Student: The target is corrinoid adenosyltransferase from Sporomusaceae, and the binder is a 66-residue minibinder.
Target sequence: MMIYTRGGDQGQTSLLDGTRVPKHSARVDSYGTIDELNSTLGFAKNFVEDAQIREQLHIIQRELFAVAAELADPSGREFSSKLTGEHITRFESWIDVYVARLNPAAKFIVPGSSKASGALHMARTVCRRAERLIIALAEQEPVNPLLLKYVNRLSDVLYTLARTVEEEQELMTEYSTKPLQ
Starting binder sequence: MTLLEMLKKMSREELKELLEEVAEEMEKNGVHNASNGELAEDFMEDGDDDELRAIIIAFIPMLRRH

Modelled complex:
Amino acid sequence: MMIYTRGGDQGQTSLLDGTRVPKHSARVDSYGTIDELNSTLGFAKNFVEDAQIREQLHIIQRELFAVAAELADPSGREFSSKLTGEHITRFESWIDVYVARLNPAAKFIVPGSSKASGALHMARTVCRRAERLIIALAEQEPVNPLLLKYVNRLSDVLYTLARTVEEEQELMTEYSTKPLQ
Amino acid sequence: MTLLEMLKKMSREELKELLEEVAEEMEKNGVHNASNGELAEDFMEDGDDDELRAIIIAFIPMLRRH
Repeated sequence: MMIYTRGGDQGQTSLLDGTRVPKHSARVDSYGTIDELNSTLGFAKNFVEDAQIREQLHIIQRELFAVAAELADPSGREFSSKLTGEHITRFESWIDVYVARLNPAAKFIVPGSSKASGALHMARTVCRRAERLIIALAEQEPVNPLLLKYVNRLSDVLYTLARTVEEEQELMTEYSTKPLQ
Repeated sequence: MTLLEMLKKMSREELKELLEEVAEEMEKNGVHNASNGELAEDFMEDGDDDELRAIIIAFIPMLRRH
């Protein structure tokens, strides 16, 4: 098995349909950042104790492999899109469940105070960068609009999960460290 | 022949065998976060052929970096 090729030495890479493009093209940046997001979610999962949140992150990771493959397939002939409007409404349903559990008066909770929350906020920023790169790609070439909706809503999911983890962690910290009086 | 063209010629069972081999090699070389093996197992159990191809395509470049 060849460990390296020299095609990349000239700043070029191959898309899934065999088309050669610059490594820094909007398409390569788009699916490369989706791959980065996927790895970041895998990292965040290691710190998340809530089993439902871990399962939801796992589901997202599975879907992101298909998202990256679709972005890497400019002809659309190699991979059928797996995304539907149901993926978007599912995200909205997840957000609604978690938001209903959040204390609207909990304005004194410090966001990003744990490893899990910090990792989820980092994942959110990578997700927002992926969205901007997909928007840039869409200005040059046709892109399935469900990809943009998916990534946009996913950033809202990740924010909501991070806030949920923060509130769970803050309640435990407040209970454990409350001063004796 | 591209990696995708090779994968499209493979049966579902061949794809599952390849995914298992790739995931085992990644673990052997310390290449990935802890969830990659779990993801591979899930796809082998209930992923369709396109999903199997997509995860293999994502994993193979990780091996080549090591």
Every structure here is a computed model, and every effect on binding comes from how a structure prediction model scores the interface, not from a measurement. The first variant is Asp42Leu, in the binder's third helix. How does it fare?

Tutor: It is predicted to be severely damaging, so the starting design remains the best design so far. In that design, binder Asp42 hydrogen-bonds to target His58 and rests against it. With Leu42 the model finds no placement it trusts, so there are no new contacts to read. A likely reason is that leucine is uncharged and nonpolar, and cannot replace the hydrogen bond.

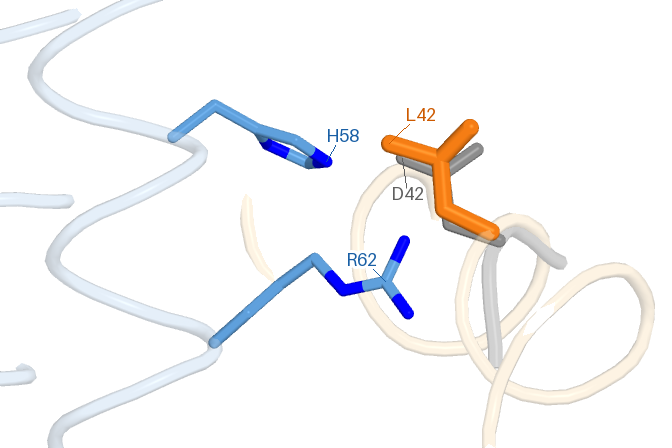
Asp42Leu laid onto the earlier design's pose, near target His58 and Arg62, with the old side chain gray, the new one orange and the target's residues blue. Each close-up shows one of several predicted models, with close polar atoms joined by dashes; a bond that most other predictions lack is treated as absent in the text.

Student: Next is Glu38Ala, one turn earlier in the same helix, again made in the starting design.

Tutor: The modelled interaction gets much weaker, and the starting design stays in front. Binder Glu38 lies against target His58. Alanine keeps only a stub of that side chain, and the predicted complex loses its reliable pose. The probable cause is the loss of both the reach and the negative charge of glutamate.

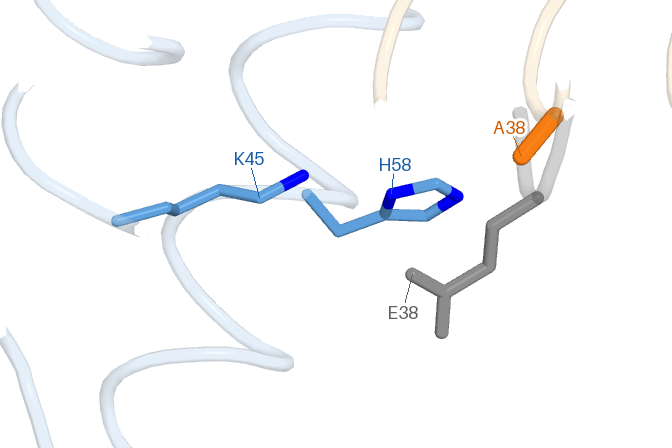
Glu38Ala, with target residues Lys45 and His58.

Student: What about Phe43Asp, also in the third helix?

Tutor: This replacement is predicted to weaken binding greatly, and it is not carried forward. Binder Phe43 sits against target Arg62 and Phe65. Once Asp43 is there, the model no longer settles on a dependable arrangement. Aspartate might seem welcome beside an arginine, but it is small and charged, and probably a poor partner for the aromatic ring of Phe65.

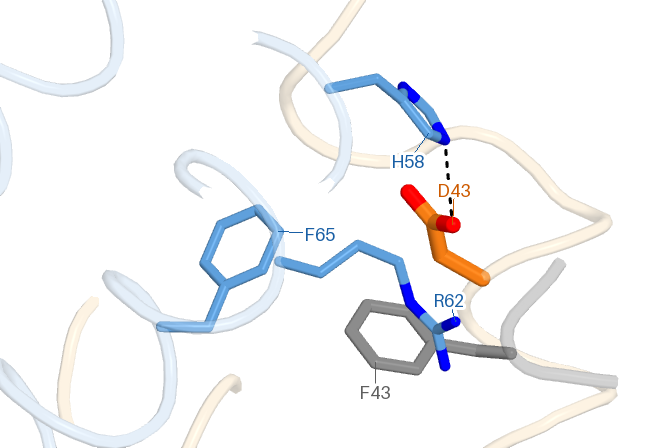
Phe43Asp, with target residues His58, Arg62 and Phe65.

Student: Back to position 42, this time with a polar side chain: Asp42His.

Tutor: Again the prediction is strongly damaging, and the starting design is kept. Histidine can form hydrogen bonds, yet the model gives no trustworthy pose in which it takes over aspartate's contact with target His58. What histidine shares with the leucine tried earlier is the absence of aspartate's negative charge, so that charge may be what matters here, with target Arg62 also close by.

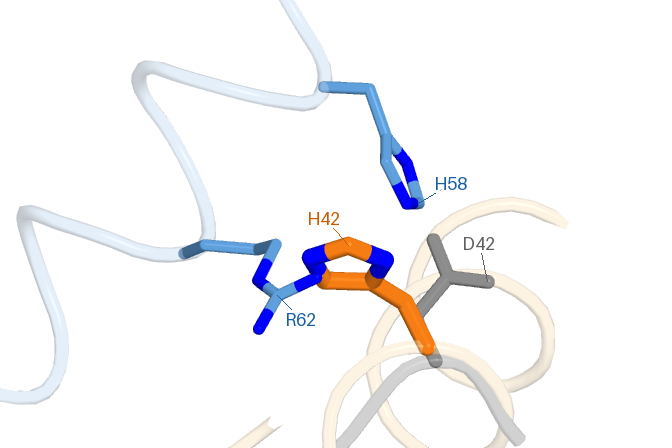
Asp42His laid onto the earlier design's pose, with target residues His58 and Arg62.

Student: The next variant is Leu39Tyr, still in the third helix.

Tutor: It is predicted to be damaging, though less drastically than the replacements so far, and the best design so far does not change. Binder Leu39 nestles among target His58, Gln61 and Phe65. The model has no clear pose for Tyr39. Tyrosine is larger and carries a polar hydroxyl, so it may simply not fit the space leucine fills.

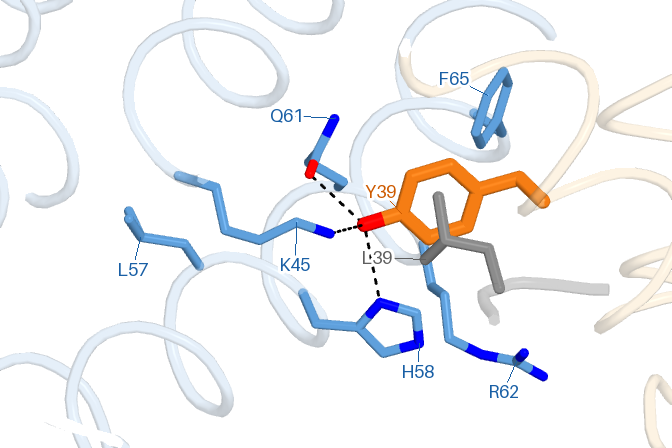
Leu39Tyr, with target residues Lys45, Leu57, His58, Gln61, Arg62 and Phe65.

Student: And Asp46Leu, near the end of the third helix?

Tutor: Predicted binding weakens clearly, so the starting design holds its place. Binder Asp46 forms a salt bridge with target Arg62. Leucine has no charge to offer that arginine, which is the likely problem, and the model cannot place the variant with confidence.

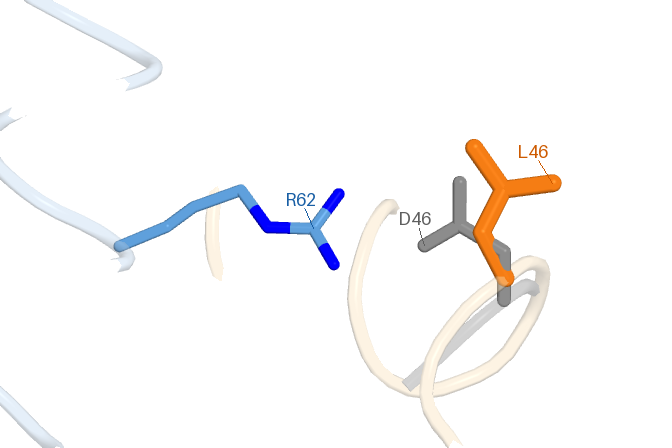
Asp46Leu, with target residue Arg62.

Student: Now the fourth helix: Ala54Glu.

Tutor: This one is also predicted to be damaging, by a plain margin, and is dropped. Binder Ala54 is a small residue tucked against target Phe65 and Phe79. Glutamate is longer and charged, and the confident pose disappears. Size, charge or both could be at fault beside those two aromatic rings, and this variant cannot separate them.

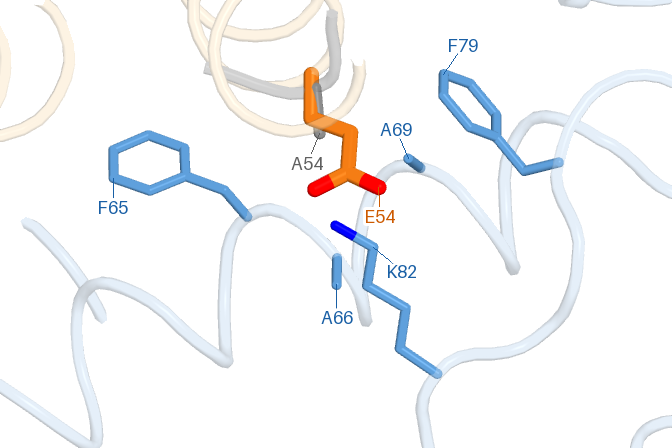
Ala54Glu, with target residues Phe65, Ala66, Ala69, Phe79 and Lys82.

Student: Further along the fourth helix comes Pro61Met.

Tutor: It is predicted to strengthen binding by a large margin, and it becomes the best design so far. Pro61 has no steady contact with the target, whereas Met61 reaches target Leu15, Leu16, Tyr31 and Ala72. Methionine's long, nonpolar side chain plausibly suits that mostly nonpolar patch.

The whole pose also shifts. Binder Leu3 now meets target Leu16, Asn33 hydrogen-bonds to Ser39, and Asp42 forms a salt bridge with Arg62. In exchange, Asp48 loses its salt bridge with Lys82, while Asp50 and Ala54 lose contacts with Phe79 and Phe65 respectively. The gain therefore may not come from the methionine contacts alone.

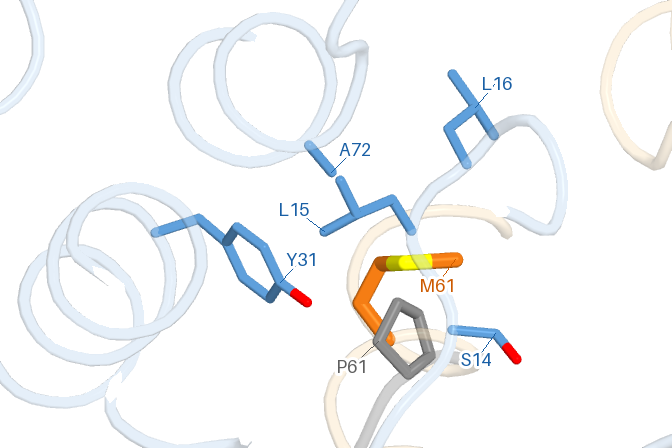
Pro61Met, with the old binder laid onto the new pose and target residues Ser14, Leu15, Leu16, Tyr31 and Ala72.

Student: Starting from the Met61 design, what does Phe59Tyr do?

Tutor: The modelled interaction gets weaker, and the Met61 design stays the best. Yet the contacts look much alike: Tyr59 still lies against target Phe65, as Phe59 did, and binder Asn33 even gains a contact with Ser39. The replacement adds only a hydroxyl. That polar group may be unwelcome beside the phenylalanine, but the listed contacts do not really explain the drop.

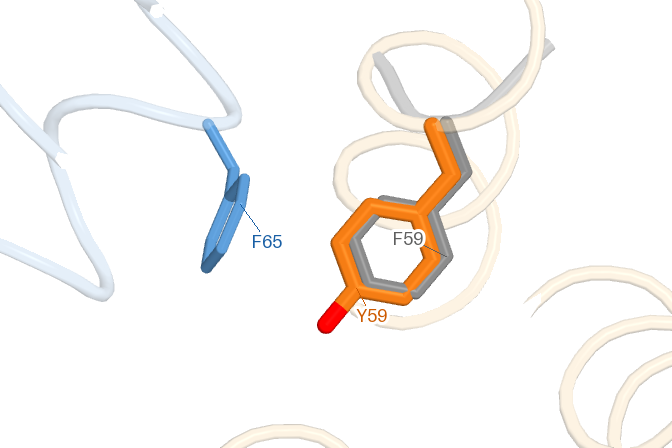
Phe59Tyr, with target residue Phe65.

Student: Then Arg65Leu, close to the binder's C-terminal end.

Tutor: It is tolerated: the prediction hardly moves, and the Met61 design is retained. Binder Arg65 has a salt bridge with target Asp35 and touches Val28, Tyr31 and Gly32. Leu65 gives up the salt bridge but touches Thr13 and Val28. The hydrogen bond from the binder's backbone at this position to target Lys23 survives, as it does not need the arginine side chain. Nonpolar contact may roughly offset the lost charge pairing.

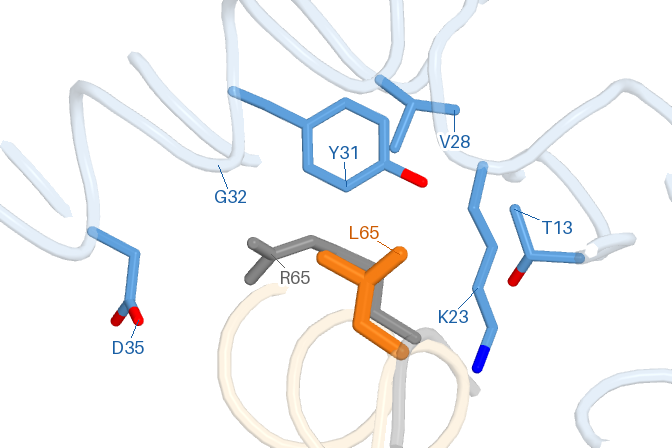
Arg65Leu, with target residues Thr13, Lys23, Val28, Tyr31, Gly32 and Asp35.

Student: Asp50Ile comes next, at the start of the fourth helix.

Tutor: Binding is predicted to weaken sharply, so this replacement is discarded. That may surprise, because Asp50 only grazes target Phe79 and Lys82, while Ile50 makes fuller contact with both. Elsewhere, binder Lys8 and Asn33 gain contacts, and Asp48 regains its salt bridge with Lys82. But Ala54 loses Ala66, Ile57 loses Ala69 and Met61 loses Ala72. The local gain seems to come at the expense of nonpolar contacts further along the helix.

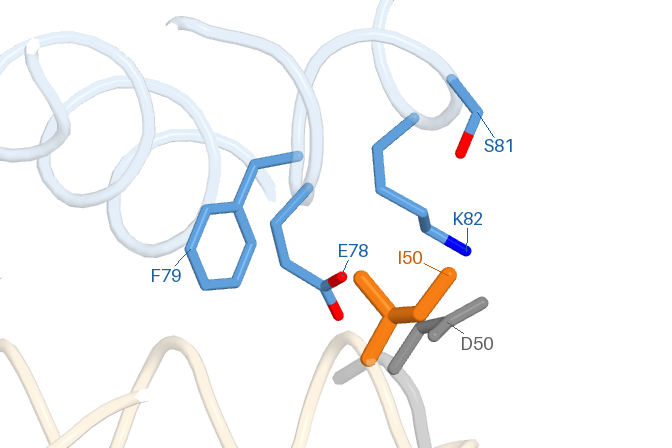
Asp50Ile, with target residues Glu78, Phe79, Ser81 and Lys82.

Student: Position 61 returns with a polar side chain: Met61Asn.

Tutor: The prediction is strongly damaging, and Met61 stays. Of methionine's four target neighbors, Asn61 keeps only Tyr31, losing Leu15, Leu16 and Ala72. Asparagine is shorter and polar, a likely mismatch for this patch. Other contacts go too: Leu3 with target Leu16, the hydrogen bond from Asn33 to Ser39, and the one from Arg64's backbone to Thr13. New contacts by binder Lys8, Leu18 and Asp50 do not make up for this.

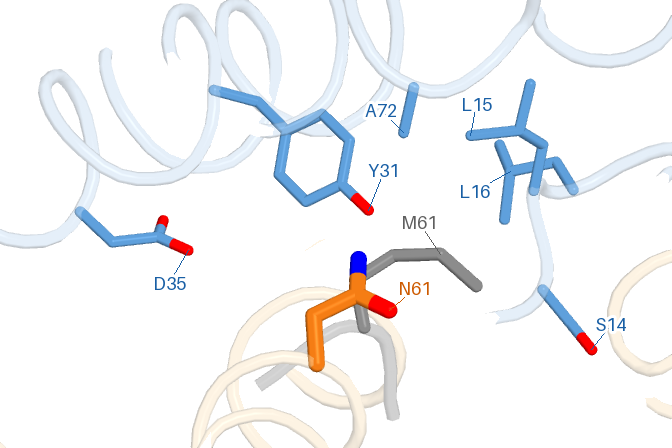
Met61Asn, with target residues Ser14, Leu15, Leu16, Tyr31, Asp35 and Ala72.

Student: Position 43 is also revisited, now as Phe43Ile.

Tutor: This is predicted to be advantageous, by a plain margin, and the design with Met61 and Ile43 becomes the best design so far. Ile43 touches the same target residues as Phe43 did, Arg62 and Phe65. Unlike the aspartate tried here earlier, it stays nonpolar, which fits a place beside Phe65. Why it should beat phenylalanine is not visible in the contacts; the model even loses the salt bridge between binder Asp42 and target Arg62.

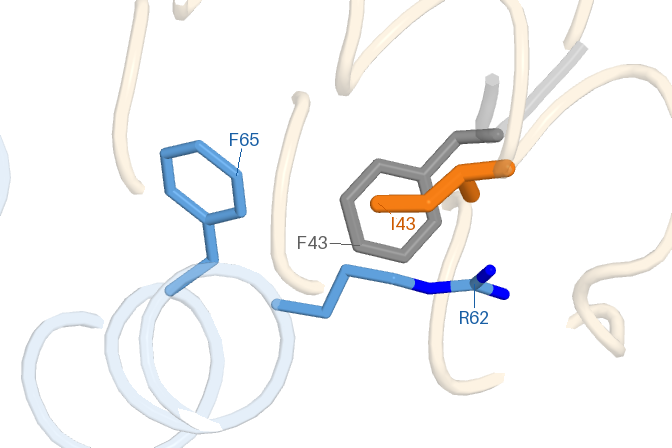
Phe43Ile, with target residues Arg62 and Phe65.

Student: Now Glu51Arg, in the fourth helix, made in that newest design.

Tutor: It is predicted to be severely damaging, and Glu51 is kept. Glu51 forms a salt bridge with target Arg62. Arg51 instead puts a second positive charge close to that arginine, and repulsion is the natural suspect. Binder Asp42 does pair with Arg62 in this model, but that does not rescue the variant.

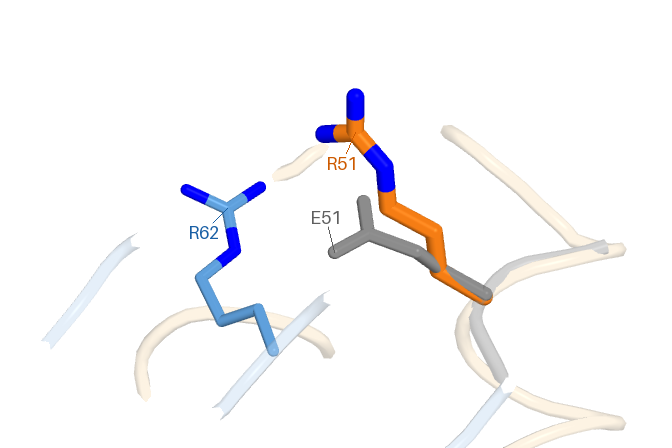
Glu51Arg, with target residue Arg62.

Student: How about Arg53Lys, two positions along?

Tutor: There is essentially no predicted change, so the best design so far stands. Arg53 makes only marginal contact with target Phe79, and Lys53 does the same while keeping the positive charge. A new salt bridge between binder Lys8 and target Glu78 appears without any clear benefit.

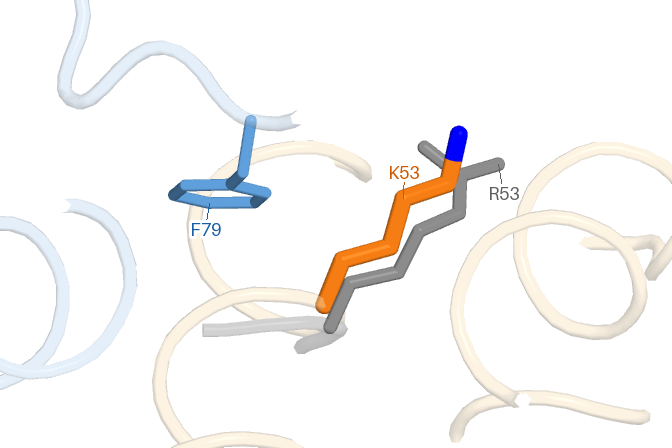
Arg53Lys, with target residue Phe79.

Student: And Leu63Ile, near the end of the fourth helix?

Tutor: The model is indifferent to it, and Leu63 is kept. Neither side chain has a lasting contact with the target, and the two are alike in size and polarity, so a neutral result is unsurprising.

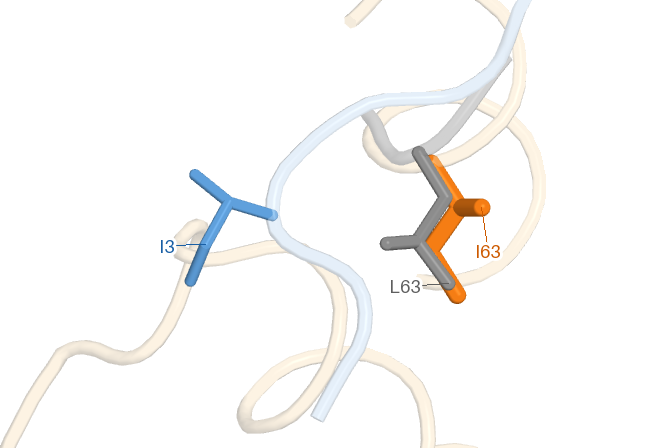
Leu63Ile, with target residue Ile3.

Student: The next variant is Arg64Thr.

Tutor: Predicted binding falls steeply, and Arg64 remains. Arg64 lies against target Ser14, its side chain hydrogen-bonds to the backbone of Leu15, and its own backbone hydrogen-bonds to Thr13. Thr64 has none of these and merely brushes Tyr4. Threonine is probably too short to do the arginine's work. Contacts made by binder Leu3 and Arg65 are lost as well, outweighing new ones by Lys8 and Asp48.

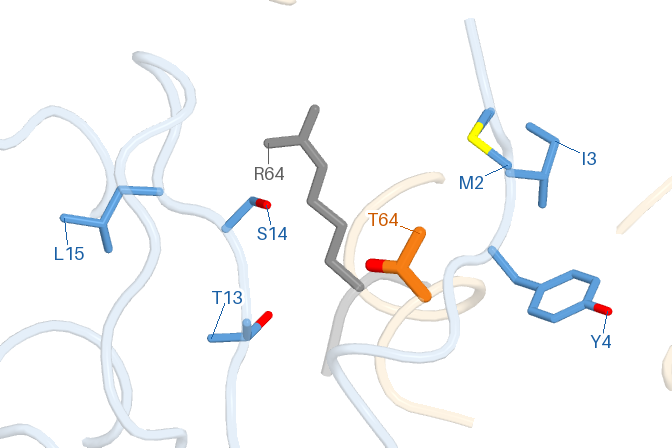
Arg64Thr, with target residues Met2, Ile3, Tyr4, Thr13, Ser14 and Leu15.

Student: Which design stands at the end?

Tutor: The one carrying Pro61Met and Phe43Ile, which is predicted to bind far more strongly than the starting design. The model is confident of its interface, though whether it truly binds is unknown.
Final binder sequence: MTLLEMLKKMSREELKELLEEVAEEMEKNGVHNASNGELAEDIMEDGDDDELRAIIIAFIMMLRRH

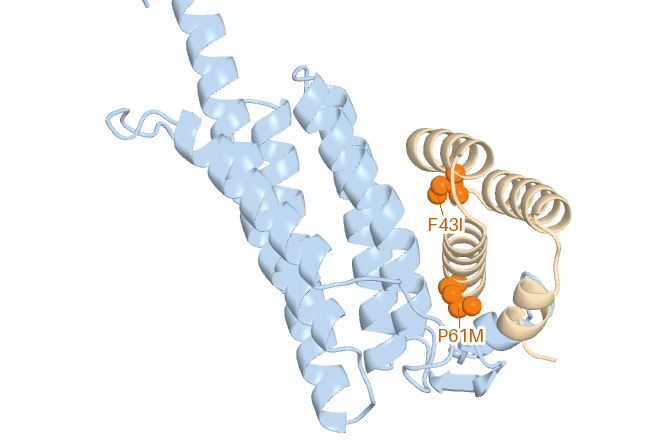
The whole final complex, with the target pale blue, the binder pale orange and the side chains that differ from the start shown as orange spheres.

Student: So what does this target want from a binder?

Tutor: The predictions favor a nonpolar core with charges matched around it.

For the core, target Phe65 calls for nonpolar neighbors. Position 43 does better with isoleucine than phenylalanine and fares badly with aspartate. Leucine is preferred to tyrosine at 39, and phenylalanine to tyrosine at 59. Position 54 favors small alanine over glutamate. At 61, a long nonpolar methionine reaching Leu16, Tyr31 and Ala72 beats both proline and asparagine.

Around target His58 and Arg62, the predictions favor acids: Glu38, Asp42, Asp46 and Glu51. Every replacement tried there removes the negative charge and is predicted to hurt, most clearly when arginine faces Arg62. Asp50, which pairs with target Lys82 in the final model, is also best left alone, even though isoleucine touches more there.

Near the end of the fourth helix, Arg64 is worth keeping for its hydrogen bonds around target Thr13 and Leu15. Arg65 is more forgiving, since leucine does about as well. Positions 53 and 63 accept the similar residues tried, which says little about bolder changes.

The things to avoid are charge against the phenylalanines, positive charge beside Arg62, and short or polar side chains at 61. One caution applies throughout: a new contact is not always a gain, as Asp50Ile shows, and some results, such as Phe43Ile and Phe59Tyr, are not explained by contacts at all.